# An antibody against a CBF/NF-Y histone-fold domain, residue by residue

A phenylalanine on one of the target's helices sits among the heavy-chain loops of our starting antibody Fv, with a histidine next door reaching to the light chain. The target is a transcription factor CBF/NF-Y/archaeal histone domain-containing protein from an Omnitrophica bacterium. All structures and binding outcomes here are computed rather than measured.

Target sequence: MSGINWDDKAKDIFDKVISNLPQFHRTIAEKLVKESAENLARDRNSSIVQEKDLVAAFFKEVPPAFKEMMRRLFNKLGIEYEE

Starting antibody: VH: QVQLPESGPRLVKPSETLSLTCSVSGESISNSLAFWTWIRQHPGKGLEWIGNIDFNGKTNYSPSLKTRLTISIDTSKNQFYLRLNSATAADTAVYYCARNALERDEGGRLSQLTFVWGQGTTVTVSS VL: DIVMTQSPLSLPVTPGEPASISCRSSQSPPPRQVNNYLDWYLQKPGQSPQLLIYLDSIRLSGVPDRFSGSGSGTYFTLKISRVEAEDVGVYYCMQHGEGYNTFGQGTKVEIK

Predicted complex (target, then binder):
């Protein structure tokens, strides 16, 4: 696997967001967002996935029709984001 | 393109096992963006969701059927299956297999949700 | 277990006028914090069901904008702003917030 570590807060946010997704999307999002977040961390030369990598990964991987759903989820969970 | 013919015995005796096969053509059942689903429609009534399975074999079952229900997948045959034990007359229905999946656009990004249904097969549970 | 109750079960409509179908869950589908995990399907006569509305309000590609969904808590509504003859069929709500799915009993929409 990647061998990259995750910041504790990033892992908690990931788990919380994934558990709040519809059943159909959970497995798909878990795989794609995890991979995307790890790549984003590597692209900024980090050995650790941070909250900002995770948030960027979610907005990158979410189909356009579902982006408003993700905004509502982040707002409700108190997660800061930039698109 | 994706087709989902259902097959299996159309008459099942009470207390026996109802068994159906969905043969997937037009794509690999190993599609990680898809869930393979069983749904039934009772005579003169509405739809009932039975359960689904992903390519790894992870299942989700209707609570009302869970104790009698097994859904399984065989990726080498490109098929998934429904097994419902201890059949009763209440299990008489049209059974559909279905595929719900996220699709990728030309750029490889996830773009749309699709639902493809089989044509349905009638199973009668009767003496 | 979550039970979905639709109202009305039969809805005669006049083309050109609005129509409304409601769906009530016996309890909020989890996770209930942010999303209404409720979909709307239409089964036209002689056809397989088709998904119209996903997650309470997201119209699928090709679904006319006269269809809209809304809801909160345990109460959800599908509205058709101007009914057309092609809109006849049986409409189902379906919840998917519990790790299993549950259809409502269906609402038959027909031209009166």
């Amino acid at each position: 696997m990647s061998g990259i570590n995750w910041d504790d807060k990033a892992k908690d946010i990931f788990d919380k967001v994934i558990s709040n997704l519809p059943q159909f999307h959970r497995t798909i999002a878990e795989k794609l967002v995890k991979e995307s977040a790890e790549n984003l961390a590597r692209d900024r030369n980090s050995s650790i996935v941070q909250e900002k990598d995770l948030v960027a990964a979610f907005f990158k991987e979410v189909p356009p029709a579902f982006k408003e759903m993700m905004r509502r989820l982040f707002n409700k969970l108190g997660i800061e984001y930039e698109e | 393109q994706v087709q989902l013919p259902e097959s299996g015995p159309r008459l099942v005796k009470p207390s026996e096992t109802l068994s159906l096969t969905c043969s997937v053509s037009g794509e690999s059942i190993s599609n990680s963006l898809a869930f393979w689903t069983w749904i039934r429609q009772h005579p003169g009534k509405g739809l009932e969701w039975i359960g689904n399975i992903d390519f790894n074999g992870k299942t989700n079952y209707s609570p009302s059927l869970k104790t009698r229900l097994t859904i399984s997948i065989d990726t080498s045959k490109n098929q998934f299956y429904l097994r419902l034990n201890s059949a009763t007359a209440a299990d008489t229905a049209v059974y559909y297999c279905a595929r719900n999946a996220l699709e990728r656009d030309e750029g490889g990004r996830l773009s749309q949700l699709t639902f493809v249904w089989g044509q349905g097969t009638t199973v009668t549970v009767s003496s | 277990d979550i039970v979905m109750t639709q109202s009305p079960l039969s809805l005669p409509v006049t083309p050109g006028e609005p129509a409304s179908i409601s769906c009530r869950s016996s309890q909020s589908p989890p996770p209930r914090q942010v999303n209404n995990y409720l979909d709307w399907y239409l089964q036209k006569p002689g056809q397989s069901p088709q998904l119209l509305i996903y997650l309470d309000s997201i119209r699928l590609s090709g679904v006319p904008d006269r269809f809209s969904g809304s809801g909160s808590g345990t109460y959800f509504t599908l509205k058709i702003s101007r009914v057309e003859a092609e809109d006849v069929g049986v409409y189902y709500c379906m919840q998917h917030g519990e790790g299993y799915n549950t259809f409502g009993q269906g609402t038959k929409v027909e031209i009166k």

Numbering runs sequentially along each chain, not by an antibody scheme. That phenylalanine is target F24, initially touched by heavy-chain F35, L102 and L113. The light chain covers target N20 to P22, H25, F66 and M69. Each round mutates the best design so far, which we call the template.

## Around target Q23 and P63

What does light-chain E98P do in CDR-L3? It makes a far better predicted binder, which becomes the template. The glutamate has no steady target contact, and the proline only grazes target Q23. Elsewhere, heavy-chain W49 and N60 reach target F24 and the light-chain R32 backbone hydrogen-bonds to target N20, though contacts with target I28 and L73 drop away. Proline restricts the backbone, so it may help by shaping the loop.

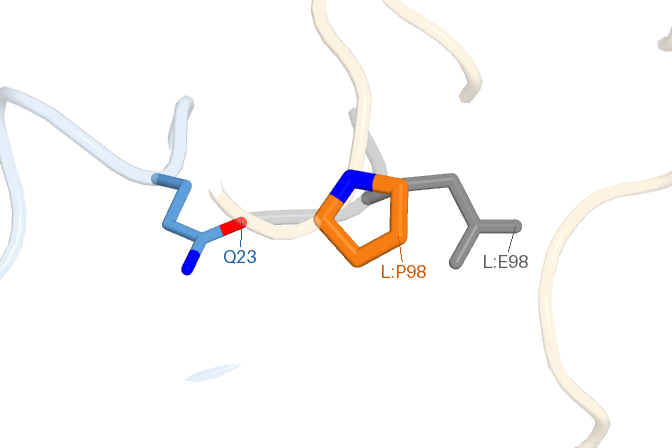
Light-chain E98P beside target Q23, with the old side chain gray, the new one orange and target residues blue. Only one of the repeated predictions is pictured each time, with dashes for its possible hydrogen bonds; a bond that most other predictions lack is treated as absent in the text.

How about heavy-chain R109H and L110R in CDR-H3, together with light-chain N35M in CDR-L1? The trio is a poorer predicted binder and is dropped. Heavy-chain H109 loses the arginine's faint touch on target K60, while R110 keeps target L32 but exchanges P63 for a salt bridge with E61. Light-chain M35 trades a hydrogen bond to target K76 for packing on L21, M69 and L73. No single mutation can be blamed.

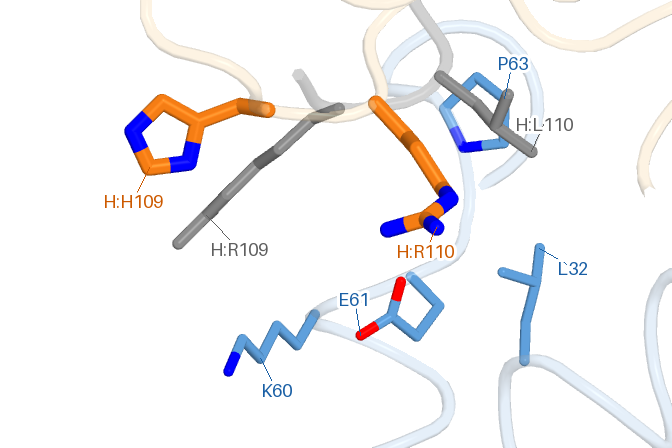
Heavy-chain L110R and R109H with target L32, K60, E61 and P63.

Does heavy-chain S111E suit CDR-H3? Predicted binding is poorer, so serine stays. Both side chains merely brush target P63 and P64, and heavy-chain W49 loses target F24. Those prolines offer a carboxylate no partner, which may explain the cost.

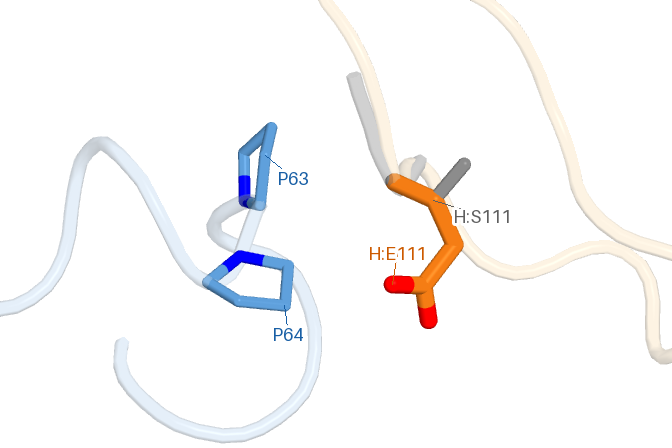
Heavy-chain S111E near target P63 and P64.

## Target F66, K60 and the N20 backbone

What happens with light-chain I58F in CDR-L2? The result is a far poorer predicted binder. Isoleucine rests on target A65 and F66, whereas the ring lies against E68, M69 and R72. Light-chain Y54 gains a hydrogen bond to the target A65 backbone but loses both its hydrogen bond and its packing with H25. The larger side chain seems to unsettle its neighbors.

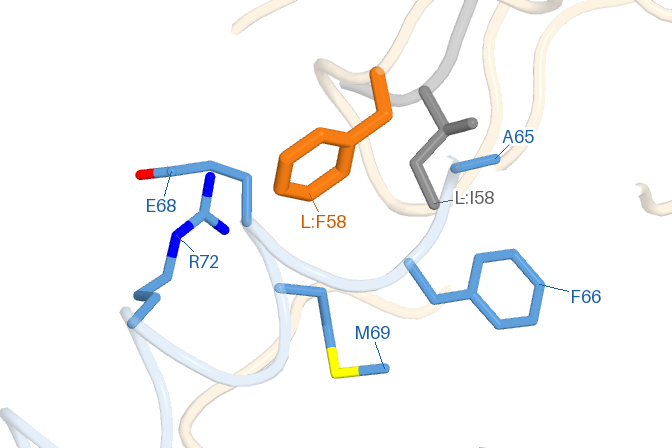
Light-chain I58F among target A65, F66, E68, M69 and R72.

And reversing a CDR-H3 charge with heavy-chain R109E? This too is a far poorer predicted binder. The arginine only skims target K60, and glutamate, although opposite in charge to that lysine, finds no steady contact. The antibody shifts on the target, and heavy-chain L110 loses target L32. Perhaps the arginine supports the loop's position, since its own contact explains little.

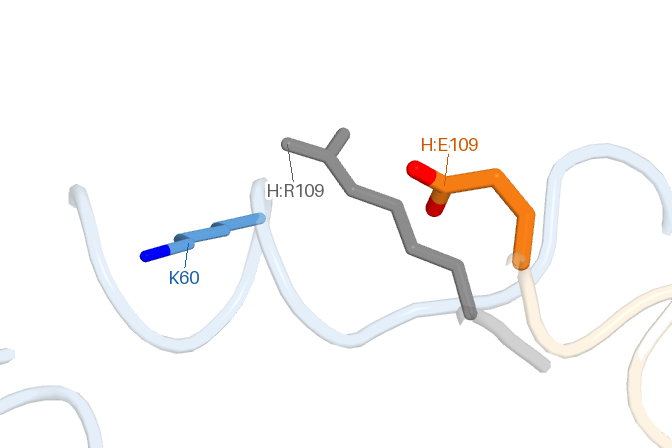
Heavy-chain R109E near target K60.

What comes of light-chain Y37E in CDR-L1? Predicted binding falls sharply, and the template stands. Tyrosine hydrogen-bonds to the target N20 backbone and packs on L21, P22 and M69. Glutamate keeps only P22, and the binding pose moves. A charge is probably a poor substitute for a ring on this nonpolar patch.

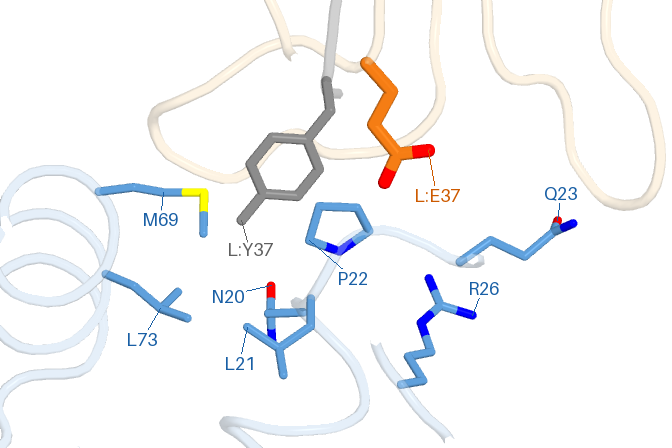
Light-chain Y37E with target N20, L21, P22, Q23, R26, M69 and L73.

## Target F24 and the M69 helix

How does heavy-chain F35V in CDR-H1 fare alongside light-chain Q33R and N35M in CDR-L1? Together they give a better predicted binder, and all three enter the template. Heavy-chain V35 still touches target F24, while L102 gains target F24 and I28. Light-chain R33 gives up a hydrogen bond to the target S19 backbone and packing on N20, landing near the like-charged R26. Light-chain M35 replaces its hydrogen bond with packing along target M69, R72, L73 and K76.

A flexible, nonpolar methionine plausibly suits that helix face. But N35M also appears in the earlier, poorer combination, and no round isolates it.

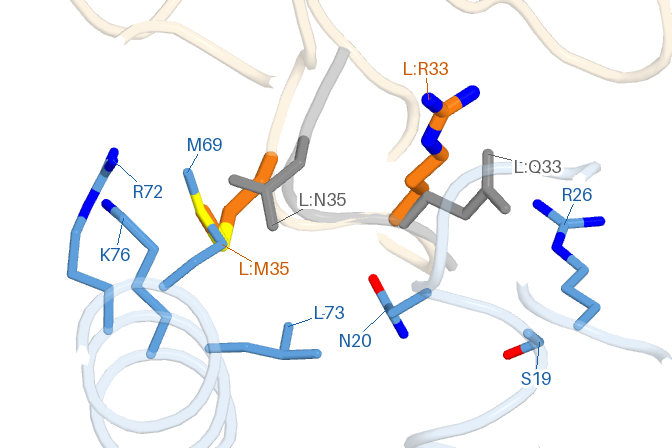
Light-chain N35M and Q33R with target S19, N20, R26, M69, R72, L73 and K76.

What about heavy-chain N100F, R109Y and L110V, all in CDR-H3? This combination is a poorer predicted binder and is set aside. Heavy-chain F100 packs on target F24, as asparagine does. Y109 makes no steady contact, and the shorter V110 holds target P63 but no longer reaches L32. Any of the three could be responsible.

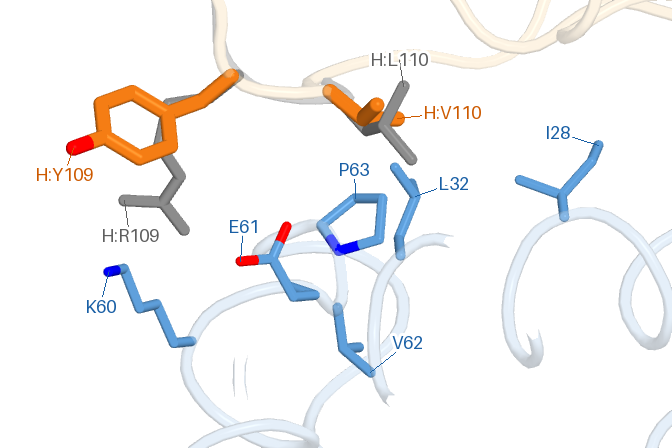
Heavy-chain L110V and R109Y with target I28, L32, K60, E61, V62 and P63.

## In and beside CDR-L2

What is the effect of light-chain L55V? It yields a poorer predicted binder. Leucine sits on target P22, while valine touches M69 instead. Neighboring light-chain D56 loses its packing on target M69 and its salt bridge to R72. Leucine's extra reach may keep this loop seated.

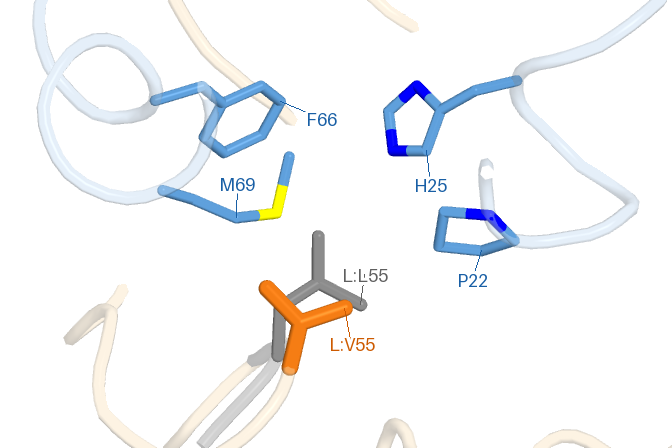
Light-chain L55V with target P22, H25, F66 and M69.

How does light-chain Y54D, a framework mutation, turn out? It leaves a far poorer predicted binder, so tyrosine remains. Aspartate still hydrogen-bonds to target H25, but the ring's packing on H25 and F66 is gone, and heavy-chain L102 loses target H25 too. The hydrogen bond alone is apparently not enough.

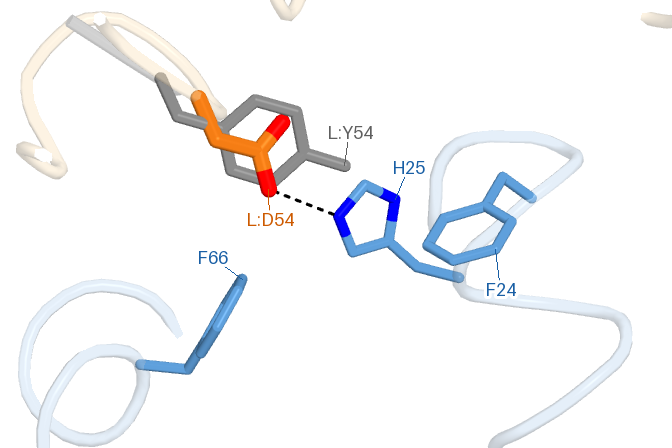
Light-chain Y54D with target F24, H25 and F66.

## The heavy-chain loops

Does heavy-chain S32I matter in CDR-H1? Predicted binding is about the same, and the mutation is not kept. Serine and isoleucine both lie at the fringe of target I28, probably too far out for added nonpolar surface to count.

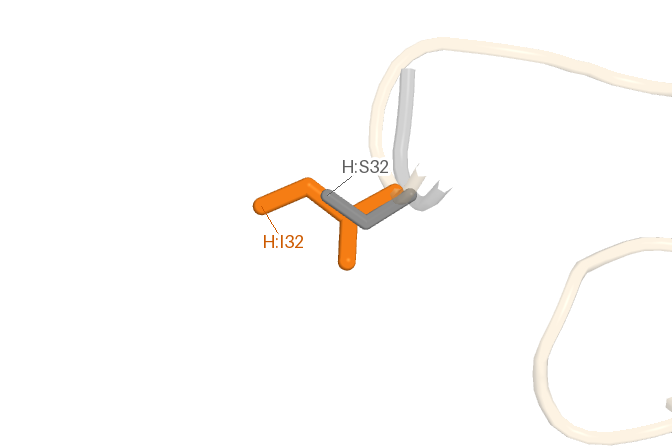
Heavy-chain S32I, with no target residue close enough to be drawn.

What does heavy-chain N100L do in CDR-H3? It produces a better predicted binder and joins the template. Leucine packs on target F24, as asparagine does, and heavy-chain L113 gains target F66. A nonpolar side chain of similar size likely suits the ring better than an amide. The bulkier phenylalanine is seen here only in a combination, so its own effect is unknown.

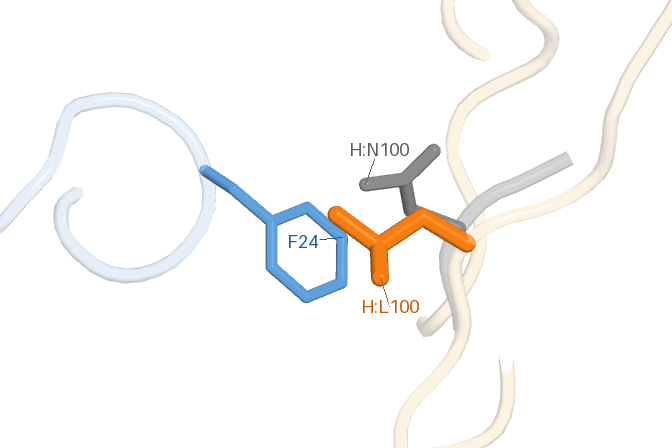
Heavy-chain N100L against target F24.

And heavy-chain R104F, further along that loop? This design is a far poorer predicted binder. Arginine only just reaches target L32, and phenylalanine has no steady contact. Across the interface, light-chain V34 loses target L77 and light-chain M35 loses target R72, while other light-chain contacts form. These changes do not clearly explain so large a drop.

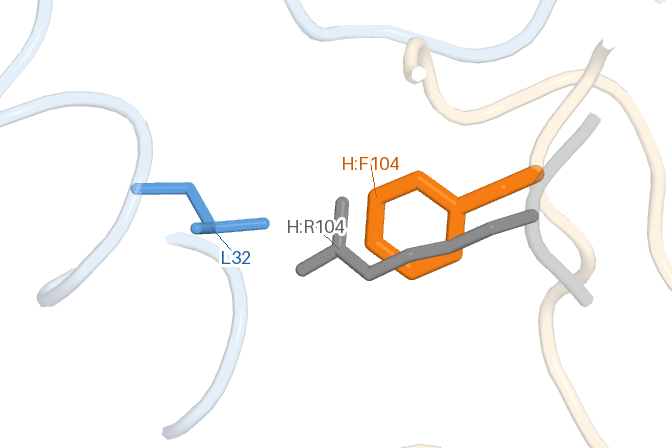
Heavy-chain R104F near target L32.

## Target P22 and P63

What does light-chain Y37W bring to CDR-L1? It is neither a better nor a poorer predicted binder to any clear degree, so the template stays. Tryptophan retains the hydrogen bond to the target N20 backbone and the packing on P22 and M69, giving up L21. There seems to be room for a larger ring.

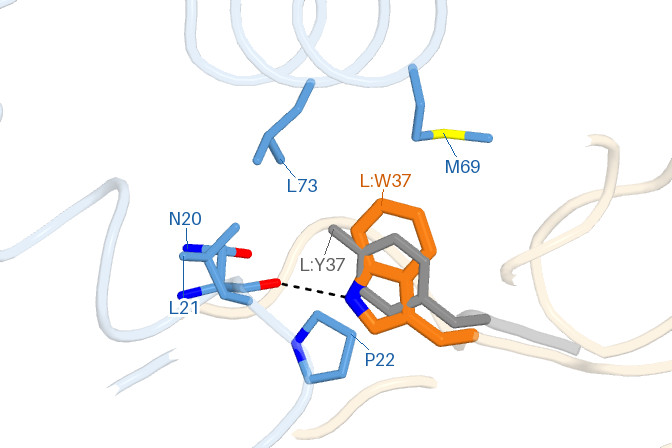
Light-chain Y37W with target N20, L21, P22, M69 and L73.

What if light-chain Y37F removes the hydroxyl? Again predicted binding hardly changes, and tyrosine is retained. Phenylalanine loses the hydrogen bond to target N20 and the contact with L21, but still covers P22 and M69. Taken with the tryptophan and glutamate results, this suggests the ring matters more than the hydrogen bond.

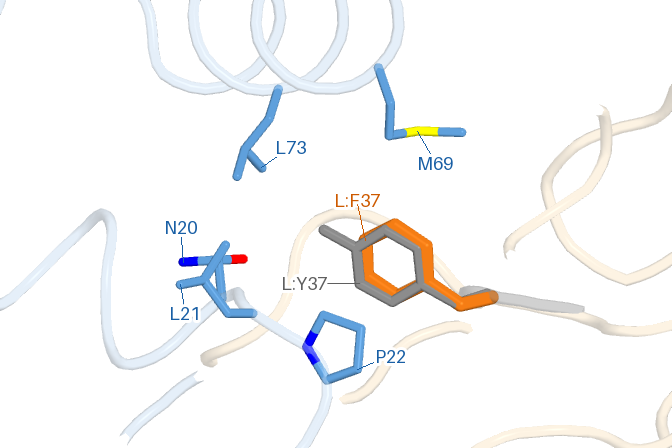
Light-chain Y37F with target N20, L21, P22, M69 and L73.

How does heavy-chain L110Q fare in CDR-H3? It gives a poorer predicted binder and is discarded. Leucine spans target L32 and P63, while glutamine holds only L32. Arginine and valine, in their combinations, also keep just one of the pair, so bridging both may be what counts.

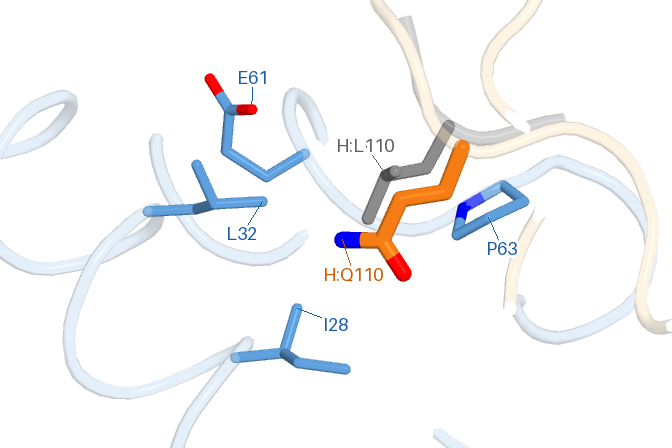
Heavy-chain L110Q with target I28, L32, E61 and P63.

## The whole interface

The best design carries heavy-chain F35V and N100L with light-chain Q33R, N35M and E98P. It is a far better predicted binder than the starting antibody, and its modelled interface is confident.

Final antibody: VH: QVQLPESGPRLVKPSETLSLTCSVSGESISNSLAVWTWIRQHPGKGLEWIGNIDFNGKTNYSPSLKTRLTISIDTSKNQFYLRLNSATAADTAVYYCARLALERDEGGRLSQLTFVWGQGTTVTVSS VL: DIVMTQSPLSLPVTPGEPASISCRSSQSPPPRRVMNYLDWYLQKPGQSPQLLIYLDSIRLSGVPDRFSGSGSGTYFTLKISRVEAEDVGVYYCMQHGPGYNTFGQGTKVEIK

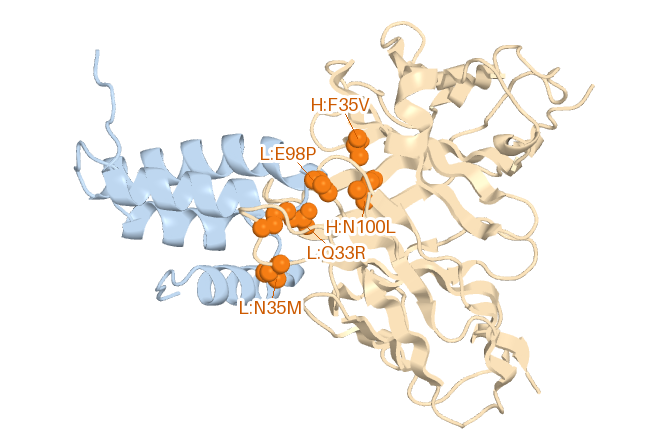
The final complex, with the target pale blue, the antibody pale orange and side chains that differ from the start as orange spheres.

The predictions favor medium-sized nonpolar side chains on the heavy chain: V35, L100 and L102 around target F24, and L110 across target L32 and P63. On the light chain they favor an aromatic ring at position 37 over target P22 and M69, Y54 against target H25 and F66, L55 on target P22, and the compact I58 on target A65 and F66. Proline is favored at light-chain 98 despite its minimal contact. Light-chain M35 fits the target's M69 helix, though it shares its support, as heavy-chain V35 does, with the other mutations of that round.

The predictions argue against acidic replacements at light-chain 37 and 54 or heavy-chain 109 and 111, a bulky ring at light-chain 58, a shorter side chain at light-chain 55, and a polar one at heavy-chain 110. They also favor leaving heavy-chain R104 and R109 in place, however little those arginines touch the target.